The target is the LexA DNA binding domain-containing protein from Natronincola, and the binder is an antibody Fv. Residues are numbered sequentially along each chain.

Target sequence: MGNGKLSILRAIEKYIRENGFNPTVGEVCRSLSIYSPNKVHSYLNQLEVLGIIEKQEIFQRGAMKITDKGREVIRAYEIIG

Starting heavy and light chains: VH: QVQLQQSGADLVRPGASVKLSCTASGFDITEDSIHWVKQRPEQGLEWIGRIDPDNGDTKYAPKFQDKATLTADTSSNTAYLQLSSLTSEDTAVYYCGRDGDEASWGQGTTLTVSS VL: DIVMTQSQKLMSTSVGDRVSITCKASQIVENFLAWYQQKPGQSPKPLIYLASRRQTGVPDRFTGSGSGTDFTLTINNVQSDDLADYFCLQDYSSTSTFGAGTKLELK

Folding the sequences together gives this model.
């Protein structure tokens, strides 16, 4: 199993790239076959503390933003992976 | 045989602190979040908070933000609820529970705060 | 916090009846709604997750339905063993919340 934080970050980035807006927490759960949003919330909090995302609303399609640092993490994964 | 085994009943004095334990068997506690719930006599269920033992992330209901501290020790497969500055309002049964498609709850720990 | 309202605090029924227990969320929770059963002196028993999926070992007569804000637990062919308190729980938001509960008792 890969890094859970990285998997969620990549799922969110892919969703935004394909759709032009943020996924709901439920859409992230379904894309990763997660039955409880608590793991997603946990990883989103960790990503925010690390400065990889910024959150302004936490329920619906809030104004979550992947930061330049977060994009660097995604690029680093693509090189290694 | 998924099981959450909670520590035994405890009687404590007002102003003290207590640490309640919840040990998993049949699964690794890092697989899911561990939730804590309070139930006062003849009352409903109150969500205290949850911990993700995989990364230590916690979230608390506002009512419990200054009362409860959740920790976990993955090497012993055990989650903990610490309650501080105890009053008679803290007399309750405390449950730990696993969320997800294999949800399971411990047997409960009765805490009595009495002078 | 998302408030979960179970407007029926007490419901009286008879063995063999069909009973529906309702739960309303103050905000959309999609299908991230669980149902719990609790008998006196016992811990909560998980019944339903994801609004409609039965936990392992839960009889077919328990059915969960709904999504968004309005949810229902239906018990068909009520048995005496089903007389308990029933709680809904949303776990969509980062702070989970219970409904206040519905007690099911015999007429």
């Amino acid at each position: 199993m890969g890094n859970g934080k990285l998997s969620i970050l990549r799922a969110i980035e892919k969703y935004i790239r394909e759709n032009g807006f943020n996924p709901t927490v439920g859409e992230v759960c379904r894309s990763l076959s997660i039955y409880s949003p608590n793991k997603v919330h946990s990883y989103l909090n960790q990503l925010e503390v690390l400065g990889i995302i910024e959150k302004q609303e936490i329920f619906q399609r809030g104004a979550m933003k992947i930061t330049d640092k977060g994009r660097e993490v995604i690029r680093a994964y693509e090189i290694i992976g | 045989q998924v099981q959450l085994q909670q520590s035994g009943a405890d009687l404590v004095r007002p102003g003290a602190s207590v640490k309640l334990s919840c040990t998993a068997s049949g699964f690794d506690i890092t697989e899911d979040s561990i939730h804590w719930v309070k139930q006062r006599p003849e009352q409903g269920l109150e969500w205290i908070g949850r911990i993700d033992p995989d990364n230590g992330d916690t979230k608390y209901a506002p009512k419990f933000q200054d009362k409860a501290t959740l920790t976990a020790d993955t090497s012993s497969n055990t989650a903990y609820l610490q309650l501080s500055s105890l009053t008679s309002e803290d007399t309750a049964v405390y449950y730990c529970g696993r969320d997800g498609d294999e949800a399971s709850w411990g047997q409960g720990t009765t805490l009595t705060v009495s002078s | 916090d998302i408030v979960m309202t179970q407007s029926q605090k007490l419901m009286s029924t008879s063995v063999g009846d069909r009973v529906s227990i309702t739960c309303k969320a103050s905000q959309i929770v999609e299908n991230f709604l669980a149902w719990y059963q609790q008998k006196p002196g016992q811990s909560p028993k998980p019944l339903i997750y994801l609004a409609s999926r039965r936990q392992t070992g839960v009889p077919d007569r328990f059915t969960g339905s709904g999504s968004g804000t309005d949810f229902t637990l239906t018990i068909n062919n009520v048995q005496s063993d089903d007389l308990a308190d029933y709680f809904c729980l949303q776990d969509y938001s980062s702070t989970s919340t219970f409904g206040a509960g519905t007690k099911l008792e015999l007429k």

Every structure and every effect on binding described here comes from a structure prediction model's scoring of the interface; nothing was measured.

### Step 1: heavy-chain R50, light-chain F32 and L50

This step combines heavy-chain R50->L with light-chain F32->A and L50->I. R50 lightly touches the target's N38, H41, S42 and N45. F32 sits against G26, C29 and P37, and L50 grazes Y35. True or false: the triple mutant would outperform the working design in binding the target?

False; it is predicted to underperform by a wide margin. The model finds no dependable placement for the variant, so there are no new contacts to read. One plausible factor is F32->A, which removes a large aromatic side chain from a nonpolar patch, but the three mutations can't be separated. The starting design stays.

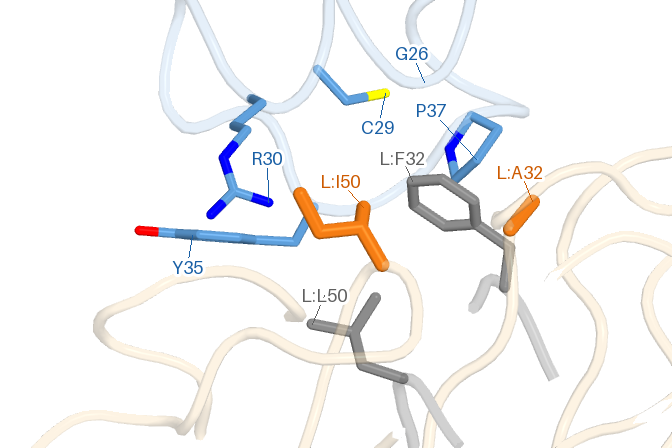
Light-chain F32->A and L50->I beside the target's G26, C29, R30, Y35 and P37, with old side chains in gray, new ones in orange and target residues in blue. Dashes in these pictures mark polar contacts in a single prediction; the description keeps to bonds found in a majority of the models.

### Step 2: heavy-chain D57, light-chain D91 and S94

Here heavy-chain D57->P joins light-chain D91->E and S94->A. D57 lies against S42 and hydrogen-bonds to N45. D91 has slight contact with P37 and N38, while S94 touches H41 and bonds to it through its own backbone. How would you rate the set for affinity: positive, negative or null?

Negative, most likely, and strongly so. The predicted complex loses its definition again. Proline can't replace the acidic, hydrogen-bonding side chain of D57, which may be part of the trouble, though nothing here isolates it. The working design is unchanged.

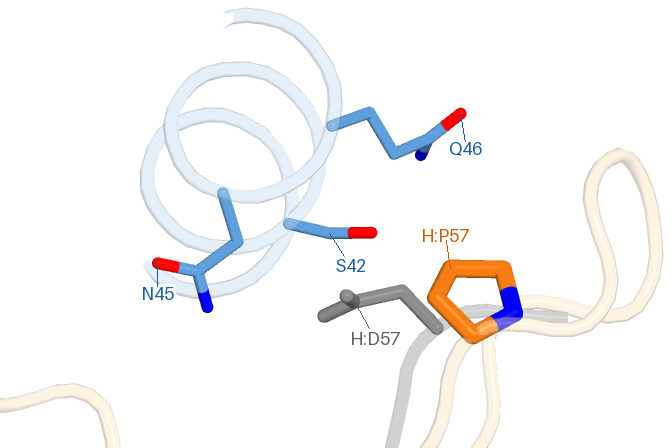
Heavy-chain D57->P near the target's S42, N45 and Q46.

### Step 3: heavy-chain N55 and D101

Two heavy-chain mutations come together: N55->V and D101->R. N55 hydrogen-bonds to S42 and rests on Q46; D101 rests on Y35. Which is predicted to bind the target more tightly, the variant or the working design?

The variant, by a plain margin. V55 now sits against Y43 and Q46, and R101 keeps its contact with Y35 while adding a hydrogen bond to it. Nearby, heavy-chain D52 loses a bond to S42 as D57 gains one. A likely reason is that valine offers Y43 a nonpolar surface and the longer arginine reaches Y35 more fully, but the two share the credit. Both are carried forward.

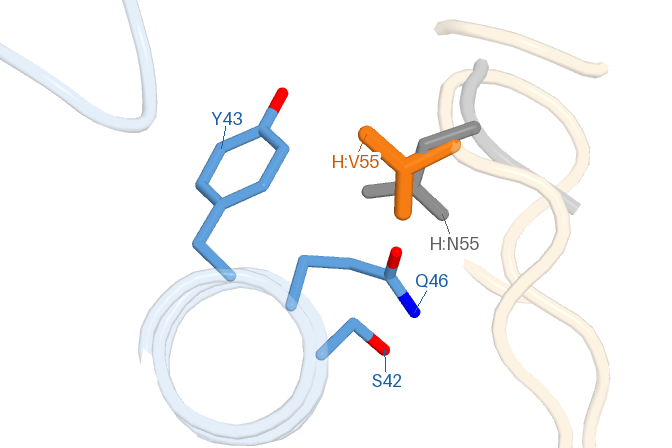
Heavy-chain N55->V near the target's S42, Y43 and Q46.

### Step 4: heavy-chain R101, light-chain Y92

Heavy-chain R101->K is paired with light-chain Y92->W. R101 contacts and hydrogen-bonds to Y35. Y92 touches V25, bonds through its backbone to H41, and uses its side chain to bond to the backbone of F59. Is the variant a weaker or stronger partner for the target?

Weaker, it appears. K101 still touches Y35 but loses the hydrogen bond. W92 keeps V25 and H41 and reaches Q60, yet the bond to F59 is gone, as is light-chain S94's backbone bond to H41. Tryptophan lacks tyrosine's hydroxyl, which probably accounts for the F59 loss; how much each mutation costs is unknown. Neither is kept.

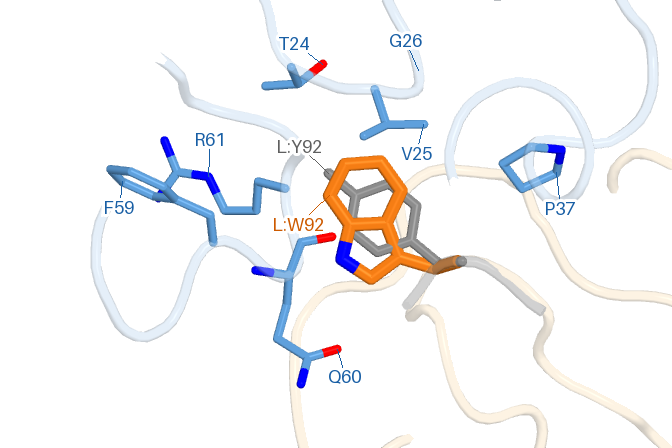
Light-chain Y92->W near the target's T24, V25, G26, P37, F59, Q60 and R61.

### Step 5: heavy-chain T30 and D99

Now the heavy chain takes T30->W and D99->S. T30 makes a backbone hydrogen bond to K39, and D99 hydrogen-bonds to S36 and N38. Does the pair improve complementarity at the interface with the target?

No, predicted binding is essentially unchanged. W30 only brushes K39, despite its size, and S99 keeps N38 but gives up S36. Other residues compensate: heavy-chain D54 forms a salt bridge with K39, D52 bonds to S42, and light-chain D91 bonds to S36. Gains and losses may simply cancel. With no advantage, the variant is set aside.

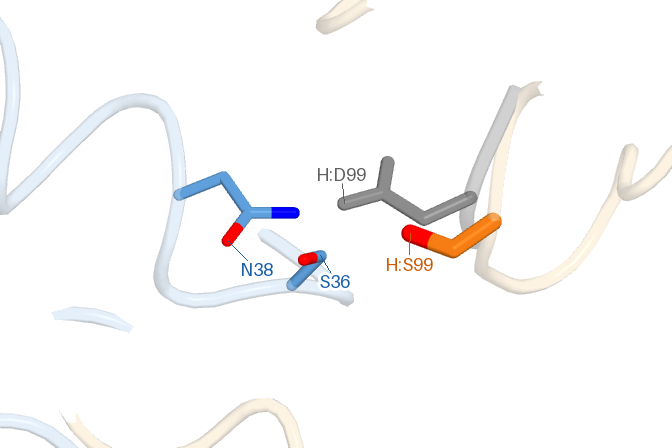
Heavy-chain D99->S near the target's S36 and N38.

### Step 6: heavy-chain D99, light-chain F32 and S94

Heavy-chain D99->R arrives with light-chain F32->W and S94->T. D99 bonds to S36 and N38, F32 covers G26, C29 and P37, and S94 holds H41 by contact and a backbone bond. Should you expect this set to boost binding?

No, expect a steep decline. The model can't place the variant reliably. D99->R swaps a negative charge for a bulkier positive one, a harsher change than the serine of step 5, so it is a reasonable suspect. F32->W and S94->T remain suspects too. The working design stands.

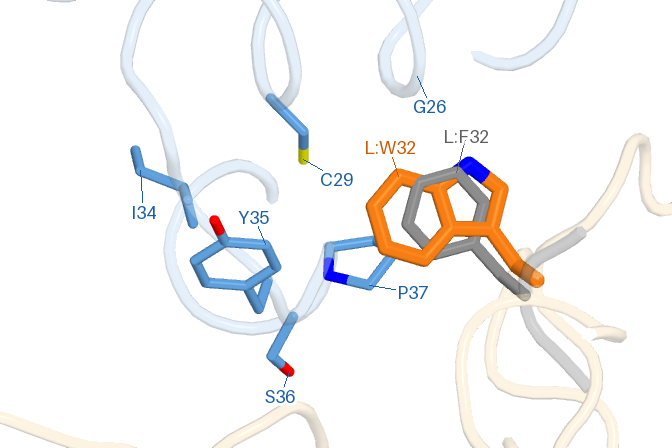
Light-chain F32->W near the target's G26, C29, I34, Y35, S36 and P37.

### Step 7: heavy-chain S33, light-chain E30 and L50

This step sets heavy-chain S33->T beside light-chain E30->D and L50->I. S33 has faint contact with N38 and K39. E30 forms a salt bridge with R30 and a hydrogen bond to T24, and L50 lies on Y35. True or false: the variant would outperform the working design?

True; it is predicted to do better. T33 makes fuller contact with N38 and K39, D30 keeps the salt bridge but drops T24, and I50 stays on Y35. The interface also reshuffles: heavy-chain D52 bonds to S42, while R101 loses its bond to Y35. Threonine's extra methyl group may help at 33, though the gain belongs to the trio. L50->I also appears in step 1, so it is evidently tolerable in this context. All three are carried forward.

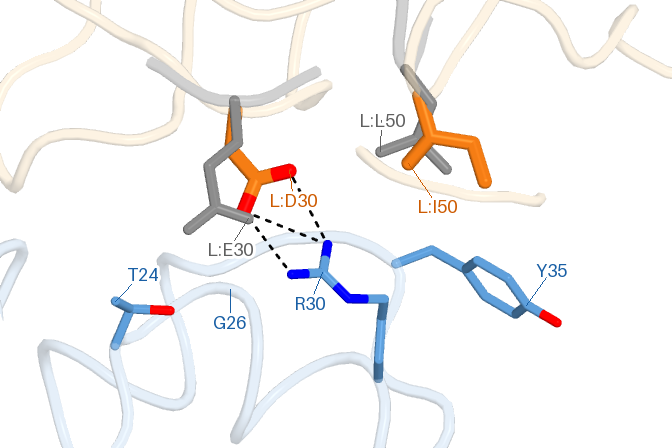
Light-chain E30->D and L50->I near the target's T24, G26, R30 and Y35.

### Step 8: heavy-chain T33, light-chain S93

Heavy-chain T33->N meets light-chain S93->F. T33 touches N38 and K39; S93 touches F59. Rate the pair for affinity: positive, negative or null?

Null, most likely. N33 gains a hydrogen bond to the backbone of N38 but no longer contacts K39, and F93 still meets F59. Heavy-chain H35 loses N38, and light-chain F32 loses Y35. The new polar bond is probably offset by those lost contacts. The working design keeps T33 and S93.

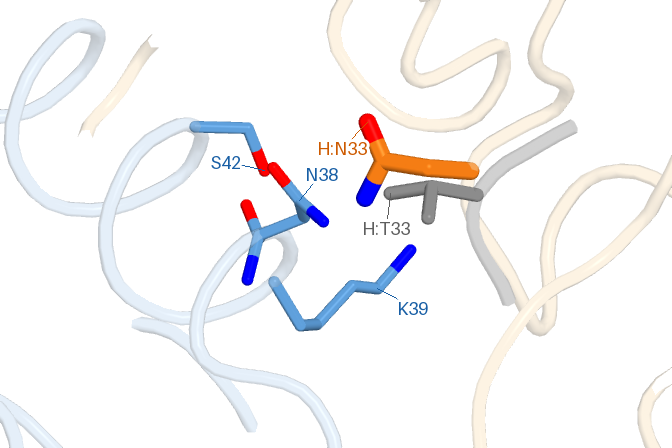
Heavy-chain T33->N near the target's N38, K39 and S42.

### Step 9: heavy-chain D32 and T33, light-chain F32

Heavy-chain D32->N and T33->I combine with light-chain F32->L. D32 weakly touches K39, T33 contacts N38 and K39, and light-chain F32 covers G26, C29, Y35 and P37. Which is predicted to bind more tightly, this variant or the working design?

Neither; they look equivalent. N32 has no steady contact, I33 keeps both of its neighbors, and L32 holds G26 and P37, adds V25, and gives up C29 and Y35. Heavy-chain T30 and D99 lose bonds to K39 and N38, while light-chain N31 gains one to R30. Leucine is still sizable and nonpolar, which may be why this swap is tolerated. The variant isn't adopted.

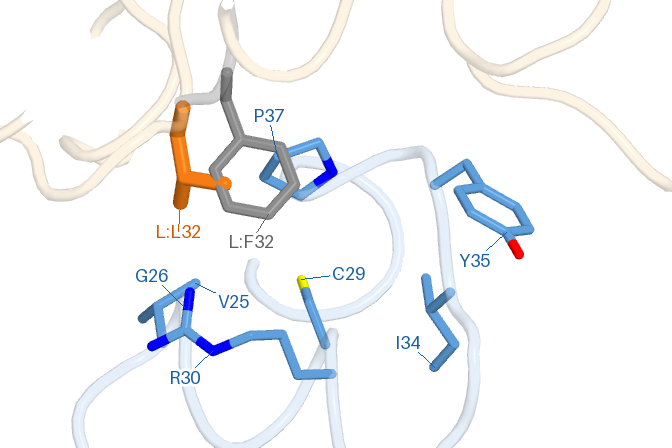
Light-chain F32->L near the target's V25, G26, C29, R30, I34, Y35 and P37.

### Step 10: heavy-chain T30 and D57, light-chain I50

The mutations are heavy-chain T30->S and D57->G, plus light-chain I50->T. T30 bonds to K39 through its backbone, D57 lies against S42, and I50 lies on Y35. Is the variant a weaker or stronger partner?

Much weaker, it appears, with no trustworthy predicted arrangement. Glycine strips away D57's acidic side chain entirely, and threonine makes position 50 more polar beside Y35. Either could matter, and the step can't say which. The working design remains.

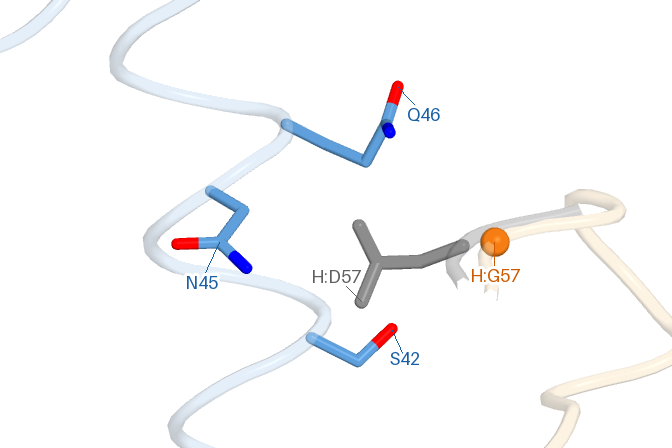
Heavy-chain D57->G, laid onto the earlier design's pose, near the target's S42, N45 and Q46.

### Step 11: light-chain D30 and N31

Two light-chain neighbors change: D30->W and N31->F. D30 forms the salt bridge with R30, and N31 touches the same residue lightly. Does the pair improve complementarity with the target?

No, predicted binding worsens severely, and the model loses its grip on the pose. The likeliest reason is charge: tryptophan can't pair with R30 as aspartate does. The added bulk of F31 may contribute as well. Both mutations are dropped.

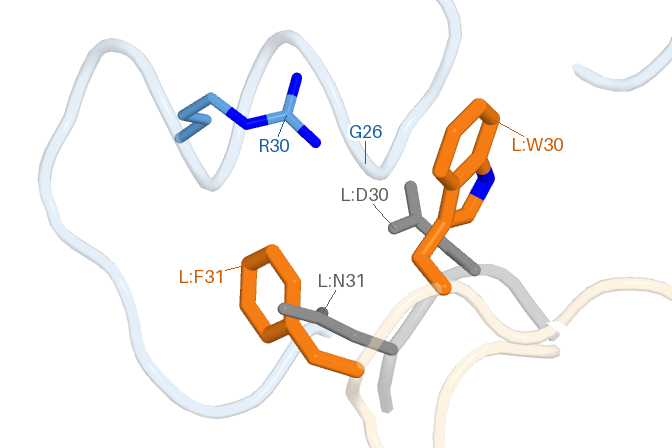
Light-chain D30->W and N31->F near the target's G26 and R30.

### Step 12: light-chain D91 and S96

The light chain takes D91->E and S96->P. D91 sits loosely near S36, P37 and N38, and S96 only grazes N38. Should you expect the pair to boost binding?

Yes, a boost is likely. E91 stays loosely placed by P37 and N38, while P96 settles firmly against N38. Heavy-chain R50 now bonds to N38 and touches S42, although heavy-chain D99 loses its own bond to N38. Proline's larger nonpolar surface may explain the better contact at 96, but the pair isn't split. D91->E also appears in step 2, so it need not be harmful. Both are carried forward.

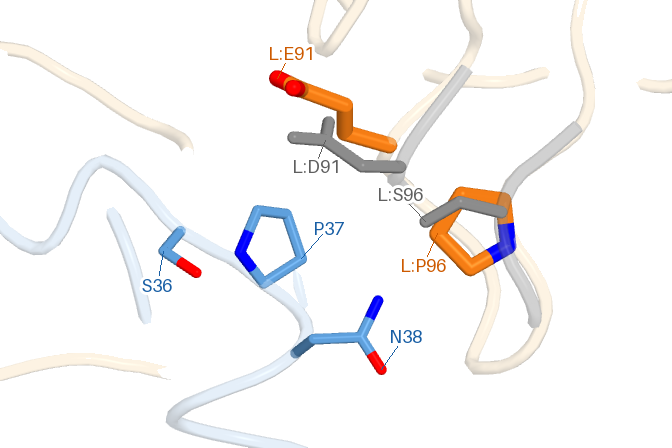
Light-chain D91->E and S96->P near the target's S36, P37 and N38.

### Step 13: heavy-chain V55, light-chain F32

Heavy-chain V55->Y is joined by light-chain F32->I. V55 sits against Y43 and Q46; F32 covers G26, C29 and P37. True or false: the variant would outperform the working design?

False; it is predicted to underperform. Y55 loses Y43 and makes only loose contact with G2, K5 and Q46, while I32 keeps all three of its neighbors. Heavy-chain R50 also loses its bond to N38. Tyrosine may be too large for the spot valine fills, though F32->I can't be cleared. The working design keeps V55 and F32.

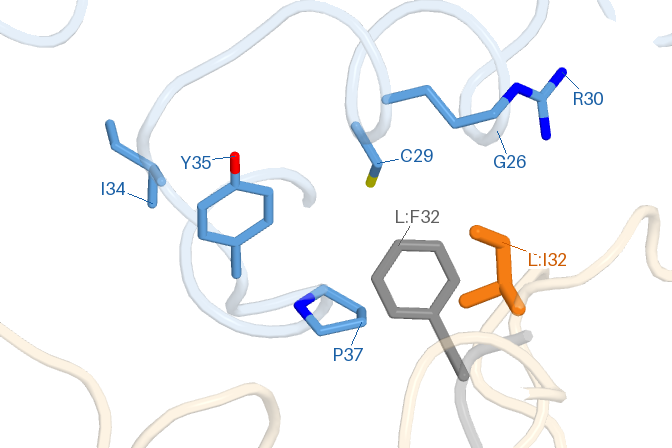
Light-chain F32->I near the target's G26, C29, R30, I34, Y35 and P37.

### Step 14: heavy-chain T33 and R50, light-chain Y92

Heavy-chain T33->W and R50->F come with light-chain Y92->F. T33 bonds to S36 and touches N38 and K39. R50 bonds to N38 and touches S42, and Y92 meets V25 and bonds to H41 through its backbone. Rate the set for affinity: positive, negative or null?

Negative, most likely, by a large margin; no reliable pose emerges. Phenylalanine can't supply R50's charge or hydrogen bond, and tryptophan is far bulkier than threonine. Those are the leading suspects, not a verdict. Nothing is kept.

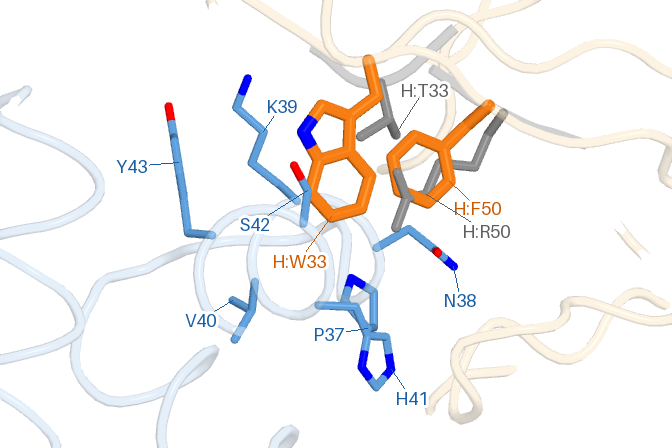
Heavy-chain T33->W and R50->F, laid onto the earlier design's pose, near the target's P37, N38, K39, V40, H41, S42 and Y43.

### Step 15: light-chain Y92 and S93

Light-chain Y92->F returns, this time with S93->G. Y92 touches V25 and bonds to H41 through its backbone; S93 makes a backbone bond to N38. Which is predicted to bind more tightly, the variant or the working design?

The working design does. F92 keeps H41 but loses V25, and G93 only skims N38 and H41. Heavy-chain R50 loses N38 as well, although D99 regains a bond there. Glycine's flexibility may make the backbone bond at 93 harder to hold, but Y92->F could share the blame. Both are rejected.

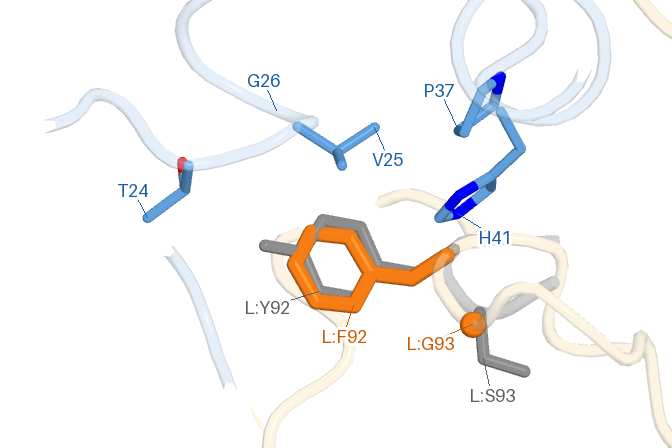
Light-chain Y92->F and S93->G near the target's T24, V25, G26, P37 and H41.

### What this target wants from a binder

The overall best is the step 12 design, predicted to bind far better than the start, with a moderately confident interface. It carries heavy-chain S33->T, N55->V and D101->R, and light-chain E30->D, L50->I, D91->E and S96->P.

Final heavy and light chains: VH: QVQLQQSGADLVRPGASVKLSCTASGFDITEDTIHWVKQRPEQGLEWIGRIDPDVGDTKYAPKFQDKATLTADTSSNTAYLQLSSLTSEDTAVYYCGRDGREASWGQGTTLTVSS VL: DIVMTQSQKLMSTSVGDRVSITCKASQIVDNFLAWYQQKPGQSPKPLIYIASRRQTGVPDRFTGSGSGTDFTLTINNVQSDDLADYFCLQEYSSTPTFGAGTKLELK

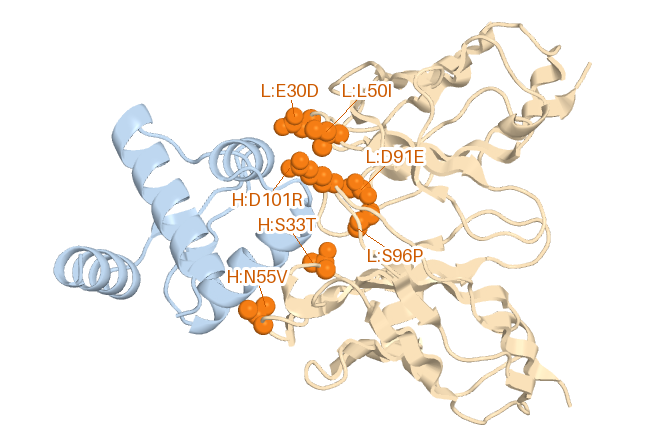
The whole final complex, with the target in pale blue, the binder in pale orange, and the side chains that differ from the start as orange spheres.

The predictions favor a heavy chain that brings acidic and polar groups to the target's K39, S42, Y43 and N45. D52 pairs with K39 and was never varied. D57 is best left acidic: both replacements, proline and glycine, came in sets that collapsed. R50 also looks worth keeping, since leucine and phenylalanine fared the same way. At 33, a modest side chain such as threonine suits N38 and K39; asparagine and isoleucine merely tie, and tryptophan sits in a failed set. Position 55 favors compact, nonpolar valine over tyrosine, and 101 favors arginine beside Y35.

On the light chain, position 30 wants a negative charge facing R30. Position 32 wants a sizable nonpolar side chain over G26 and P37: phenylalanine is the safest choice, leucine ties, and alanine, isoleucine and tryptophan all appear in losing sets. Y92 is better left alone, and proline at 96 looks useful against N38.

The main things to avoid are removing charges that face the target and forcing large aromatics into tight positions. Because every step changed several residues at once, these are leanings, not proofs, and testing the mutations singly would sharpen them.